# Designing a minibinder against a CarD family regulator

A tyrosine stands out on one of the target's β-strands, with a backbone that can pair with another strand and a ring that lies beside a patch of leucines. The target is a CarD family transcriptional regulator from Lachnospiraceae, and the sequence used may represent just one domain of it. The binder is a small protein of 83 residues. All structures and outcomes here are computed rather than measured: a change in binding means a change in how a structure prediction model scores that variant's interface.

Target sequence: MFQIGDYVVKPATGVCRVENILHLDLSKADKNRLYYLLIPSDHAGEKIYVPVDSSAIKIRKAMTKEEAEALIRKIPQIEETWIRNDKEREQQYKTVIRSGEPESLIGMIKSLYLRKKRRLESGKKNTTIDEHYYRQAENQLYAELGIALGKNQEDVFGLIAEACRA

Starting binder sequence: MLEIISASYGGNTLTVEYDDDVYRIYLITDDTSEVPEKTVDSGSPARVTFTFEESDADTETFTFYVEDEDGNAQFYVYERKRQ

Computed backbone of the complex, before any changes:
């Protein structure tokens, strides 16, 4: 059970702060259930209420500083995936985003970077779809790493880029 | 995922785009007498439009209930942006 003030990750939404734990007096709410009130880190003015006892909604505690540093050290060893079929590839992007798993997100980001690089070398632009998923994966992961490391997203971007070159 | 992708309010309409895993979406109202007209568009992403009879200048937040096919549910609160 998370505590008020904890940072947690809700897949696709990204890192949230647990603002409160409360019963809801709303239509359709089970008045006997406790809910987390989550505040997404990059969506000011939005709130999410999630049942505390839901096992189907995969919320996890954000990485510690030590875990984030260990992930960064692993980056050179995280393998890219290669999928030729456009539909299958997009479904894999969705699956990774839905998982919220940091290593999988890194693998996806590396794969998207390599696809972009190859296209630019052949005189093409990155596709709109790849740009969308690249940005989504980066926003989700880098916000979490920023919280864990006490760094802004630009600094996190620099750290990841450096690690990918190693 | 039980996600709202975007929400916006303007011209007496509240427009919400949501993820394909959302099976049901309701606007939570605190008054059972007035329910805005609901129009569902099955595009990609899925979209629902709530049309009010008059502009609700005093409403600052809109609360949605979203549910998947297995009955897992969340509530989302959208805060109206005033420009």
């Amino acid at each position: 059970m998370f505590q008020i003030g904890d940072y947690v990750v809700k897949p696709a939404t990204g890192v949230c702060r647990v603002e409160n734990i409360l019963h809801l007096d709303l239509s359709k709410a089970d008045k006997n259930r406790l809910y987390y009130l989550l505040i997404p880190s990059d969506h000011a003015g939005e709130k999410i209420y999630v049942p505390v006892d839901s096992s189907a909604i995969k919320i996890r505690k954000a990485m510690t500083k030590e875990e984030a540093e260990a992930l960064i050290r692993k980056i050179p060893q995280i393998e890219e995936t290669w999928i030729r079929n456009d539909k299958e590839r997009e479904q894999q992007y969705k699956t990774v985003i839905r998982s919220g798993e940091p290593e999988s997100l890194i693998g996806m980001i590396k794969s998207l970077y390599l696809r972009k690089k190859r296209r630019l070398e052949s005189g093409k632009k990155n596709t709109t779809i790849d740009e969308h998923y690249y940005r989504q994966a980066e926003n989700q992961l880098y916000a979490e790493l920023g919280i864990a490391l006490g760094k802004n997203q630009e600094d996190v971007f620099g750290l990841i880029a450096e690690a990918c070159r190693a | 995922m039980l996600e709202i992708i975007s929400a916006s309010y303007g011209g007496n309409t509240l427009t919400v785009e949501y993820d394909d895993d959302v099976y049901r979406i309701y606007l939570i109202t605190d008054d059972t007498s007035e329910v805005p007209e609901k129009t569902v568009d099955s595009g990609s992403p899925a979209r629902v439009t709530f049309t009010f009879e008059e502009s609700d200048a005093d409403t600052e937040t809109f609360t949605f209930y979203v549910e998947d096919e297995d009955g897992n549910a969340q509530f989302y609160v959208y805060e109206r942006k005033r420009q």

The tyrosine is the target's Tyr49. In the starting model, the binder's seventh strand runs alongside it, forming backbone hydrogen bonds from binder Phe75 to target Tyr49, from Val77 to Lys47 and from Glu79 to Gly45. Nearby, the binder's Glu3 forms a salt bridge with the target's Lys10, and its Asp19 and Asp21 pair with the target's Arg98.

Each design is made from the best one so far, called the incumbent, and is compared with it.

## Design 1: position 77

With proline in place of Val77, the design ranks far lower than the starting binder, which remains the incumbent. Valine, in the seventh strand, forms a backbone hydrogen bond with the target's Lys47 and rests against Lys47 and Tyr49. The proline variant has no reliably predicted binding position. Proline lacks an amide hydrogen and restricts the backbone's shape, so it probably disrupts the pairing of the strands.

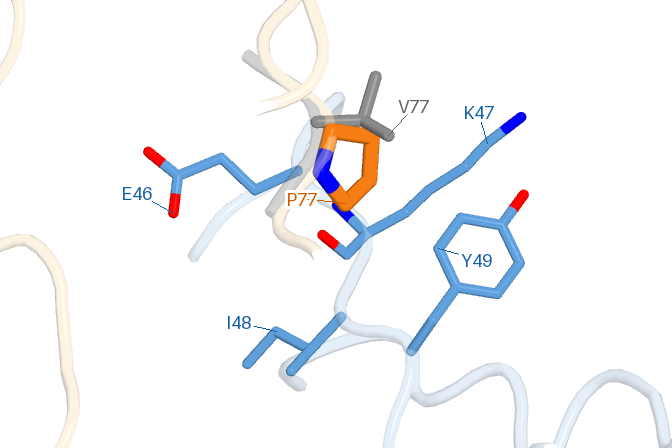
Proline in place of Val77, overlaid on the earlier design's pose near target Lys47 and Tyr49, with the old side chain gray, the new one orange and the target's residues blue. In every panel, a dashed line is a polar contact in that particular model; the text counts only contacts that most of the models share.

## Design 2: position 78

With tryptophan in place of Tyr78, the design is superior by the score and becomes the incumbent. The tyrosine, also in the seventh strand, only grazes the target's Gly45, and the larger tryptophan brushes both Gly45 and Glu46. Elsewhere, the binder's Asp19 loses its salt bridge with target Arg98. Such faint new contact does not readily explain the improvement.

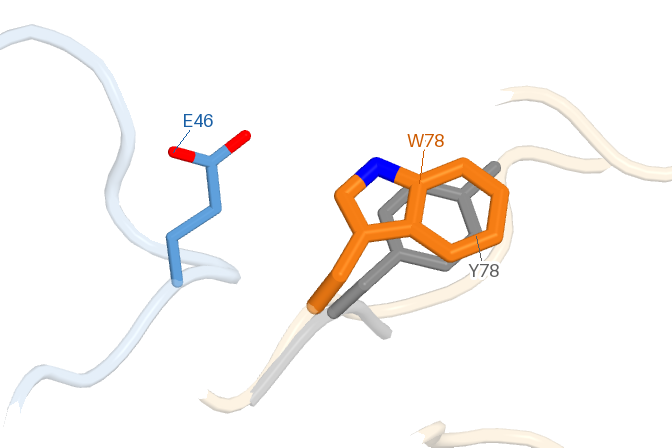
Tryptophan in place of Tyr78, shown with target Glu46.

## Design 3: position 74

Leucine in place of Gln74 ranks higher, and this substitution joins Trp78 in the incumbent. Glutamine at this seventh-strand position hydrogen-bonds to the target's Lys10 and touches Val50. Leucine gives up the hydrogen bond but nestles among Ile48, Val50 and Ile57. These target side chains are all aliphatic, so covering them with another nonpolar group is plausibly worth more than the lost polar contact.

The binder's N-terminus also gains contacts. Its Leu2 forms a backbone hydrogen bond to target Lys10, and its Glu3 now lies against target Thr13 and bonds to that residue's backbone.

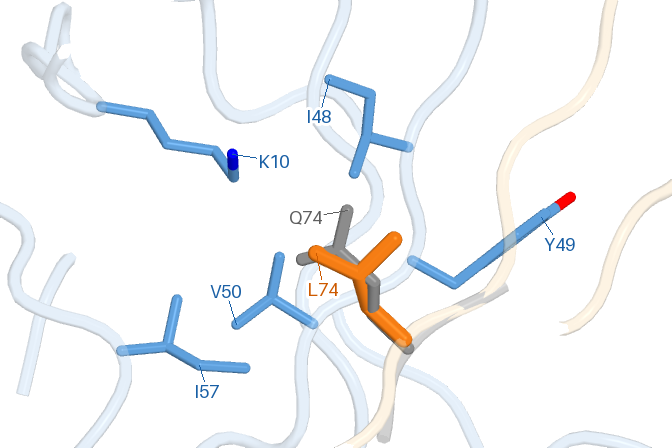
Leucine in place of Gln74, shown with target Lys10, Ile48, Val50 and Ile57.

## Design 4: position 65

Glutamate in place of Tyr65 gives a design that is inferior by the score, and it is set aside. The tyrosine, in the binder's sixth strand, leans on the target's Lys28. Glutamate keeps that contact and adds a salt bridge, so the contacts alone would suggest a gain. One possible explanation is that an exposed ion pair earns little in competition with water, whereas an aromatic ring shelters the lysine's long hydrocarbon stem.

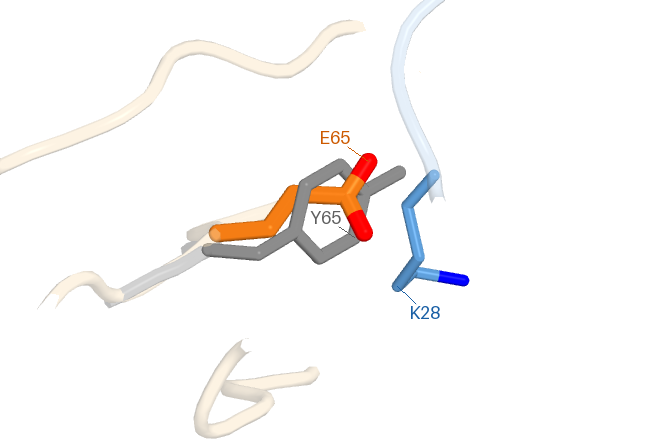
Glutamate in place of Tyr65, shown with target Lys28.

## Design 5: position 75

With methionine in place of Phe75, the design ranks lower, so the incumbent keeps phenylalanine. The ring projects from the seventh strand into a largely nonpolar patch formed by the target's Leu24, Leu26, Lys28, Ala29, Tyr35 and Tyr49. Methionine preserves the backbone bond to Tyr49 and much of the packing, but loses Leu24 and Tyr35. Lost contact need not be the whole cause: methionine is also more flexible, and may hold this part of the interface less firmly.

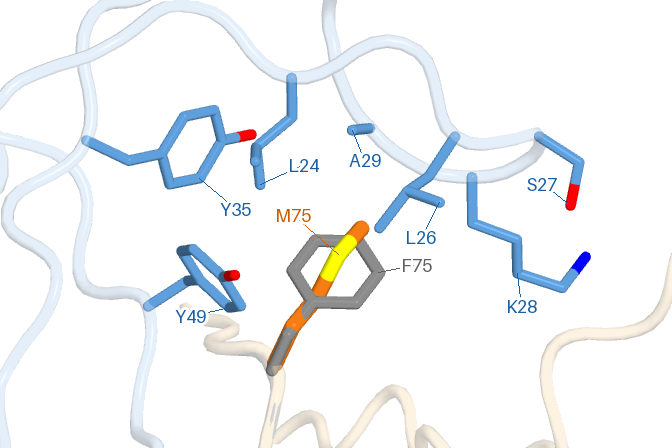
Methionine in place of Phe75, shown with target Leu24, Leu26, Tyr35 and Tyr49.

## Design 6: position 3

Lysine in place of Glu3 is inferior by the score and is not retained. From the binder's N-terminal loop, glutamate forms a salt bridge with the target's Lys10, touches Ala12 and Thr13, and hydrogen-bonds to Thr13. Lysine exchanges all of this for a hydrogen bond to the backbone of Ala12. It also brings a positive charge close to Lys10, and the resulting repulsion may matter more than the missing bonds.

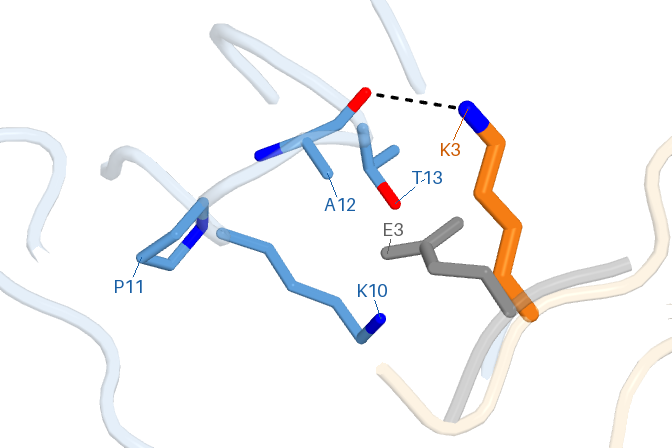
Lysine in place of Glu3, shown with target Lys10, Ala12 and Thr13.

## Design 7: position 79

Serine in place of Glu79 leaves the score essentially unchanged, and the incumbent stands. Both residues touch the target's Gly45, but the backbone hydrogen bond to it is absent with serine. This bond lies at the end of the paired stretch, where strands often fray, and it appears to contribute little.

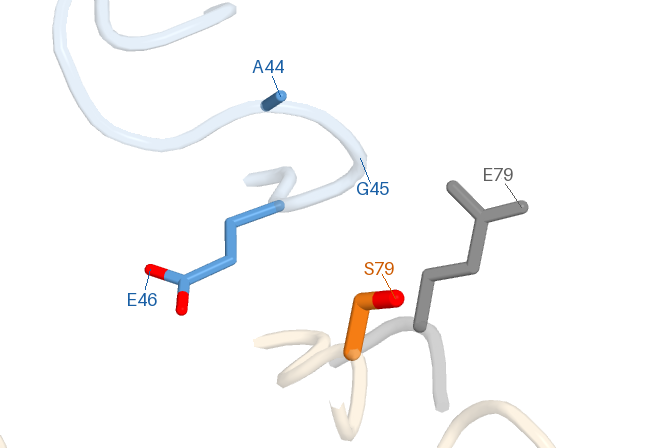
Serine in place of Glu79, shown with target Ala44, Gly45 and Glu46.

## Design 8: positions 19 and 75

With tryptophan in place of Asp19 and lysine in place of Phe75, the design ranks far lower, and neither substitution is kept. In the incumbent, the loop residue Asp19 makes only marginal contact with target Arg98, while Phe75 occupies the patch beside Tyr49. The variant cannot be placed on the target with confidence. A positive charge among nonpolar groups and next to target Lys28 is a plausible cause, but this design cannot separate it from the effect of the bulky tryptophan.

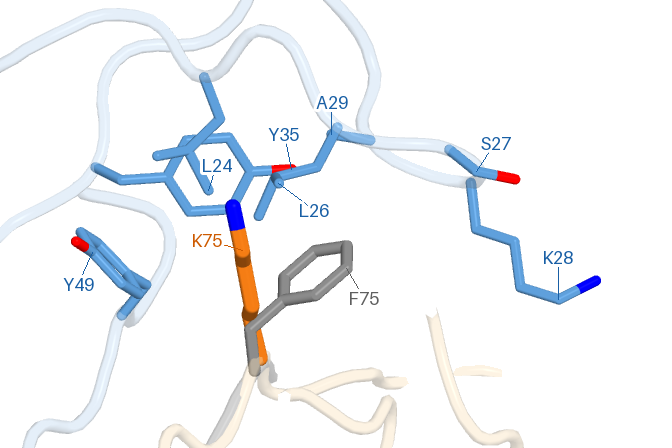
Lysine in place of Phe75, overlaid on the earlier design's pose near target Leu24, Leu26, Lys28 and Tyr49.

## Design 9: position 75

Histidine in place of Phe75 is far inferior by the score, and the incumbent is unchanged. Where phenylalanine makes broad contact with the target's leucines and tyrosines, histidine yields no dependable model of the complex. Its ring is flat and aromatic too, but carries nitrogens that need hydrogen-bond partners. The result suggests that nonpolar character matters more here than ring shape.

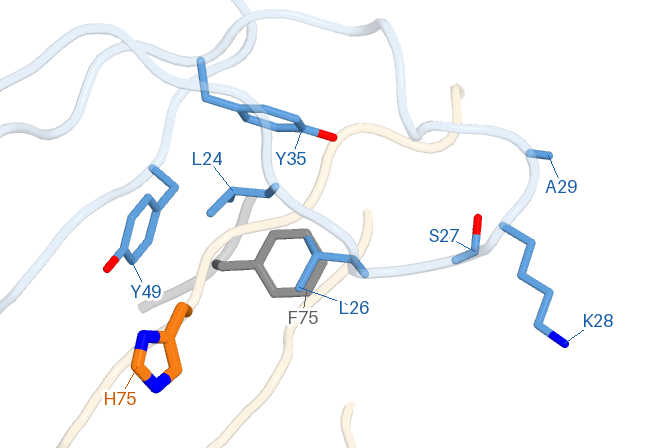
Histidine in place of Phe75, shown with target Leu24, Leu26, Tyr35 and Tyr49.

## Design 10: position 74

With asparagine in place of Leu74, the design falls far lower in rank, so leucine stays. Of the target cluster made by Ile48, Val50 and Ile57, asparagine touches only Ile48. It resembles leucine in shape but presents a polar amide to a greasy surface. The original glutamine is polar as well, yet long enough to bond with target Lys10. Asparagine makes no such bond, and seems to offer the advantages of neither residue.

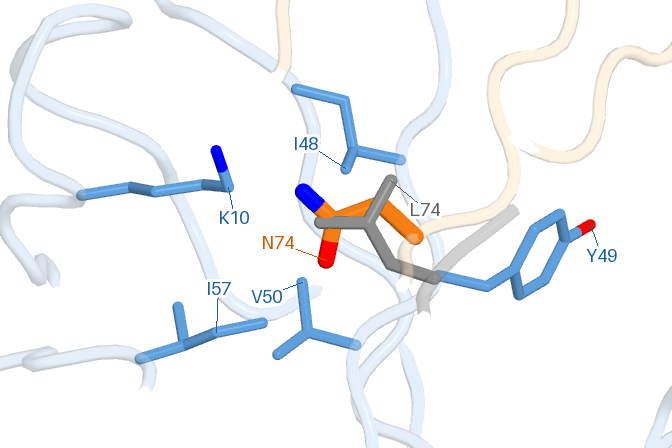
Asparagine in place of Leu74, shown with target Lys10, Ile48, Val50 and Ile57.

## Design 11: position 75

Valine in place of Phe75 ranks about level with the incumbent and does not displace it. Valine keeps the backbone bond to target Tyr49, but its side chain reaches only Leu24 and Tyr49. Other contacts lapse too: binder Ile28 with target Lys28, Leu74 with Val50, and Tyr76 with Ile48.

The contacts do not explain why valine holds its rank when methionine, which touches more of the patch, does not. Valine is β-branched and strongly favors strand conformations, which may compensate for its size. Filling the whole patch is evidently not required by the score.

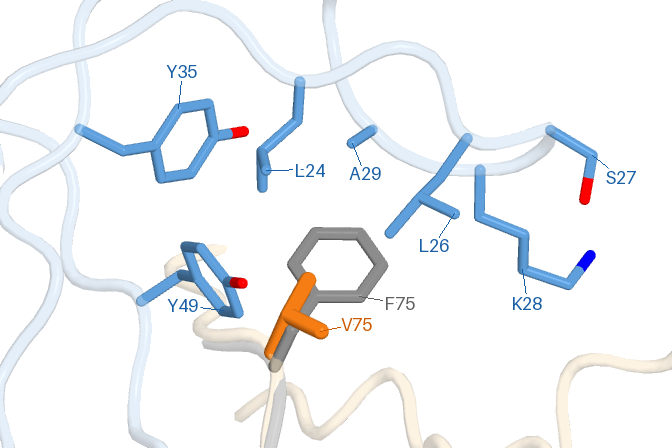
Valine in place of Phe75, shown with target Leu24, Leu26, Tyr35 and Tyr49.

## Design 12: position 75

Aspartate in place of Phe75 ranks far lower and is discarded. The ring's contacts around target Tyr49 give way to an uncertain prediction of where the binder sits. A carboxylate is costly to strip of water, and aspartate is a poor strand former. The nearby positive charge of target Lys28 apparently cannot offset these drawbacks.

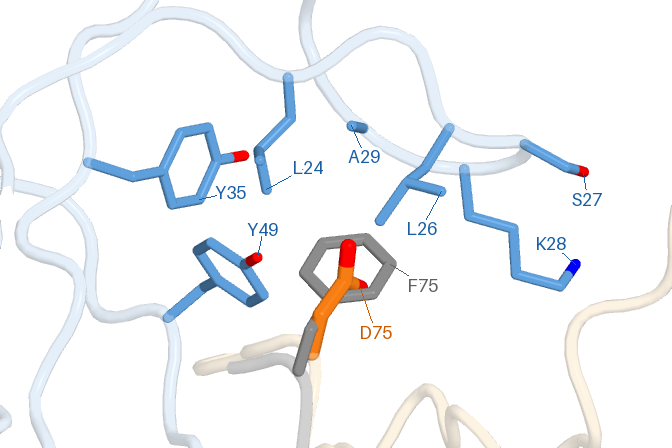
Aspartate in place of Phe75, overlaid on the earlier design's pose near target Leu24, Leu26, Lys28 and Tyr49.

## Design 13: position 26

With phenylalanine in place of Tyr26, the score is about the same, and the incumbent keeps tyrosine. Either ring, projecting from the binder's third strand, lies against the target's Lys28. The substitution removes only a hydroxyl group, which therefore seems dispensable for this contact.

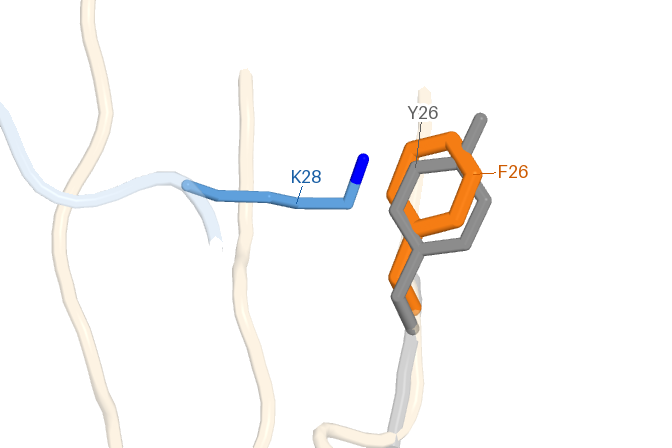
Phenylalanine in place of Tyr26, shown with target Lys28.

## Design 14: position 75

Asparagine in place of Phe75 makes the design far inferior by the score, and phenylalanine remains. No trustworthy arrangement of the complex emerges to replace the ring's fit against the target's leucines and tyrosines. Asparagine is close to aspartate in shape but neutral, so charge alone cannot account for the losses at this position. Polarity is the likelier common cause.

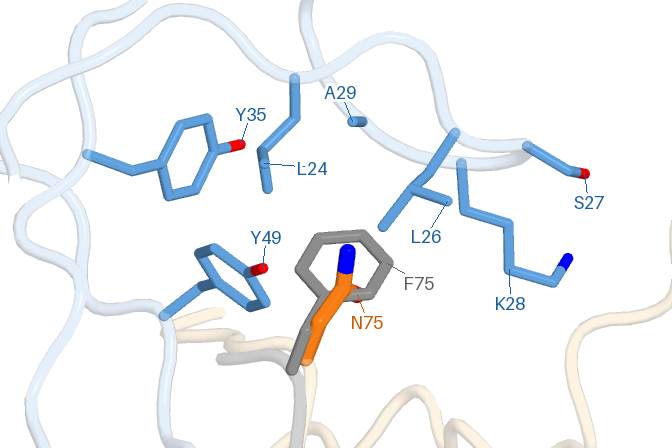
Asparagine in place of Phe75, overlaid on the earlier design's pose near target Leu24, Leu26, Tyr35 and Tyr49.

## Design 15: positions 28 and 77

Leucine in place of Ile28, together with glutamine in place of Val77, makes no appreciable difference to the rank, and neither is carried forward. The binder's loop residue 28 shifts its contact from target Ser27 and Lys28 to Leu26. Glutamine at 77 loses touch with target Tyr49 but keeps both the packing and the backbone bond with Lys47. Opposing effects could cancel, but the contrast with proline suggests that the backbone matters more than the side chain at position 77.

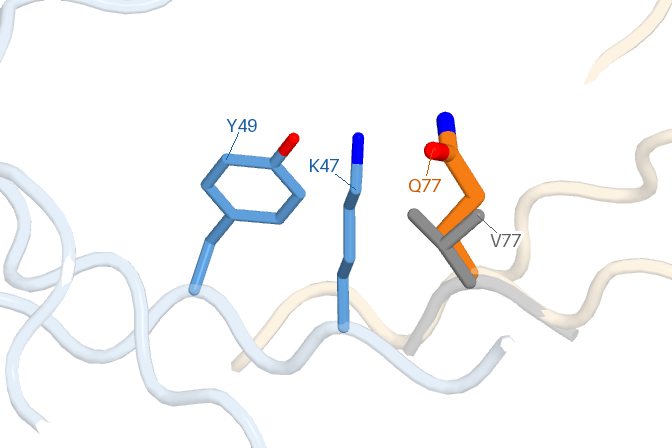
Glutamine in place of Val77, shown with target Lys47 and Tyr49.

## Design 16: positions 3 and 76

With tyrosine in place of Glu3 and methionine in place of Tyr76, the design is roughly tied with the incumbent, which is retained. Tyrosine at 3 touches only target Ala12, giving up the salt bridge to Lys10 and the bonds to Thr13. In the seventh strand, Tyr76 hydrogen-bonds to target Glu46 and lies against Glu46 and Ile48, whereas methionine merely touches Glu46.

The contacts do not explain how so much is lost without penalty, and the two effects cannot be separated. Still, the tie fits the idea that lysine at position 3 suffers mainly from its charge.

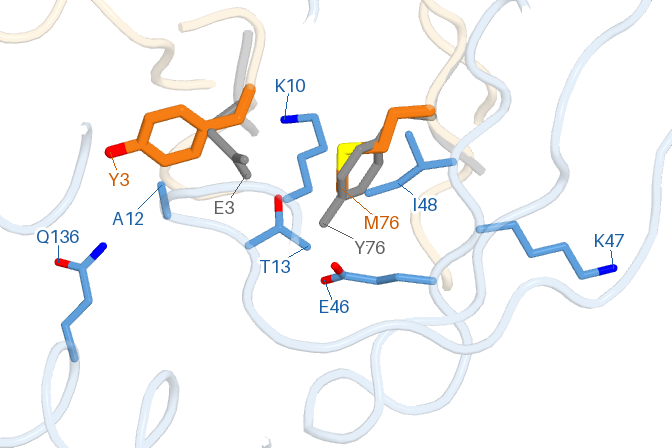
Tyrosine in place of Glu3 and methionine in place of Tyr76, shown with target Lys10, Ala12, Thr13, Glu46 and Ile48.

## Design 17: positions 38 and 76

With arginine in place of Lys38 and tryptophan in place of Tyr76, the design ranks higher, and both substitutions enter the incumbent. Position 38, in the binder's fourth strand, has no persistent contact with the target before or after. Tryptophan at 76, like tyrosine, hydrogen-bonds to target Glu46 and rests on Ile48. Its indole offers both a hydrogen-bond donor and a broad nonpolar face, which suits these neighbors.

Elsewhere, binder Met1 gains contact with target Ile97, and binder Glu79 loses its backbone bond to Gly45. Position 76 is the more direct candidate for the gain, but neither substitution is tested alone, so the credit belongs to the pair.

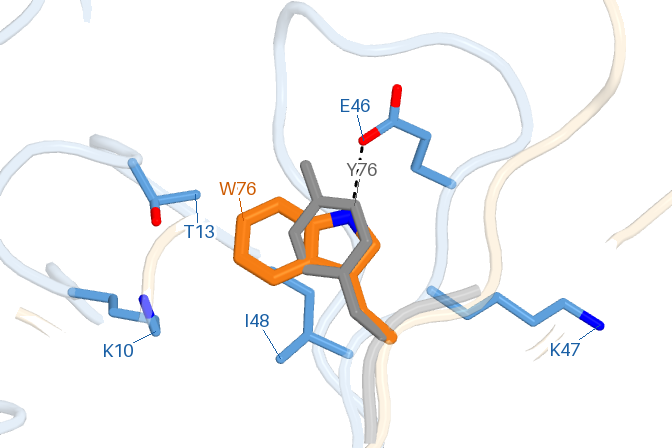
Tryptophan in place of Tyr76, shown with target Glu46, Lys47 and Ile48.

## The resulting binder

Design 17 is the best overall. It carries Arg38, Leu74, Trp76 and Trp78, ranks far higher than the starting binder, and has a confidently predicted interface.

Final binder sequence: MLEIISASYGGNTLTVEYDDDVYRIYLITDDTSEVPERTVDSGSPARVTFTFEESDADTETFTFYVEDEDGNALFWVWERKRQ

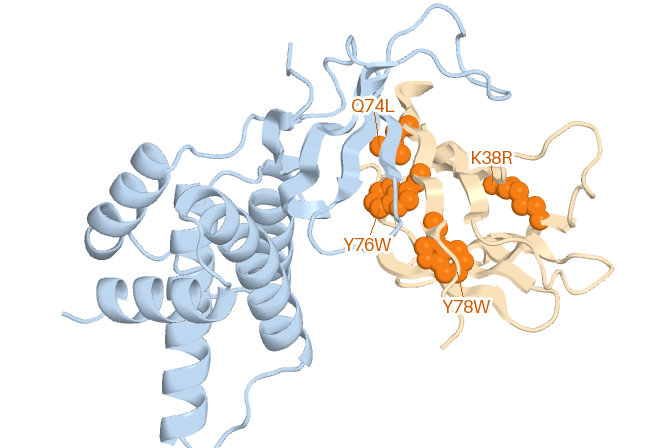
The final complex, with the target pale blue, the binder pale orange and the side chains that differ from the start as orange spheres.

## What this target wants from a binder

The predictions favor a binder strand that pairs with the target's backbone at Lys47 and Tyr49, through binder positions 77 and 75. Position 77 accepts valine, and glutamine in a double substitution, but proline should be avoided. The terminal backbone bond to target Gly45 appears expendable.

Predicted binding depends strongly on nonpolar side chains at positions 74 and 75. Leucine at 74 suits the target's Ile48, Val50 and Ile57, while glutamine ranks lower and asparagine far lower. Position 75 favors phenylalanine or valine against Leu24 and Tyr49. Methionine is inferior there, and every design with a polar or charged residue at 75 ranks far lower. Further along the strand, tryptophan is favored at 78, for unclear reasons, and at 76 when accompanied by Arg38. Both tryptophans contact target Glu46 in the final model.

Around this core, the predictions favor keeping aromatic rings at binder positions 26 and 65 against target Lys28, and avoiding a positive charge at position 3, near target Lys10. In the final model, binder Met1 touches target Ile97 and Arg98, Asp19 and Asp21 pair with Arg98, and Asp20 pairs with Lys94, although no design isolates the value of these contacts. An added salt bridge does not guarantee a higher rank, as glutamate at 65 shows, and the most consistent preference is for an intact strand pairing flanked by well-fitted nonpolar side chains.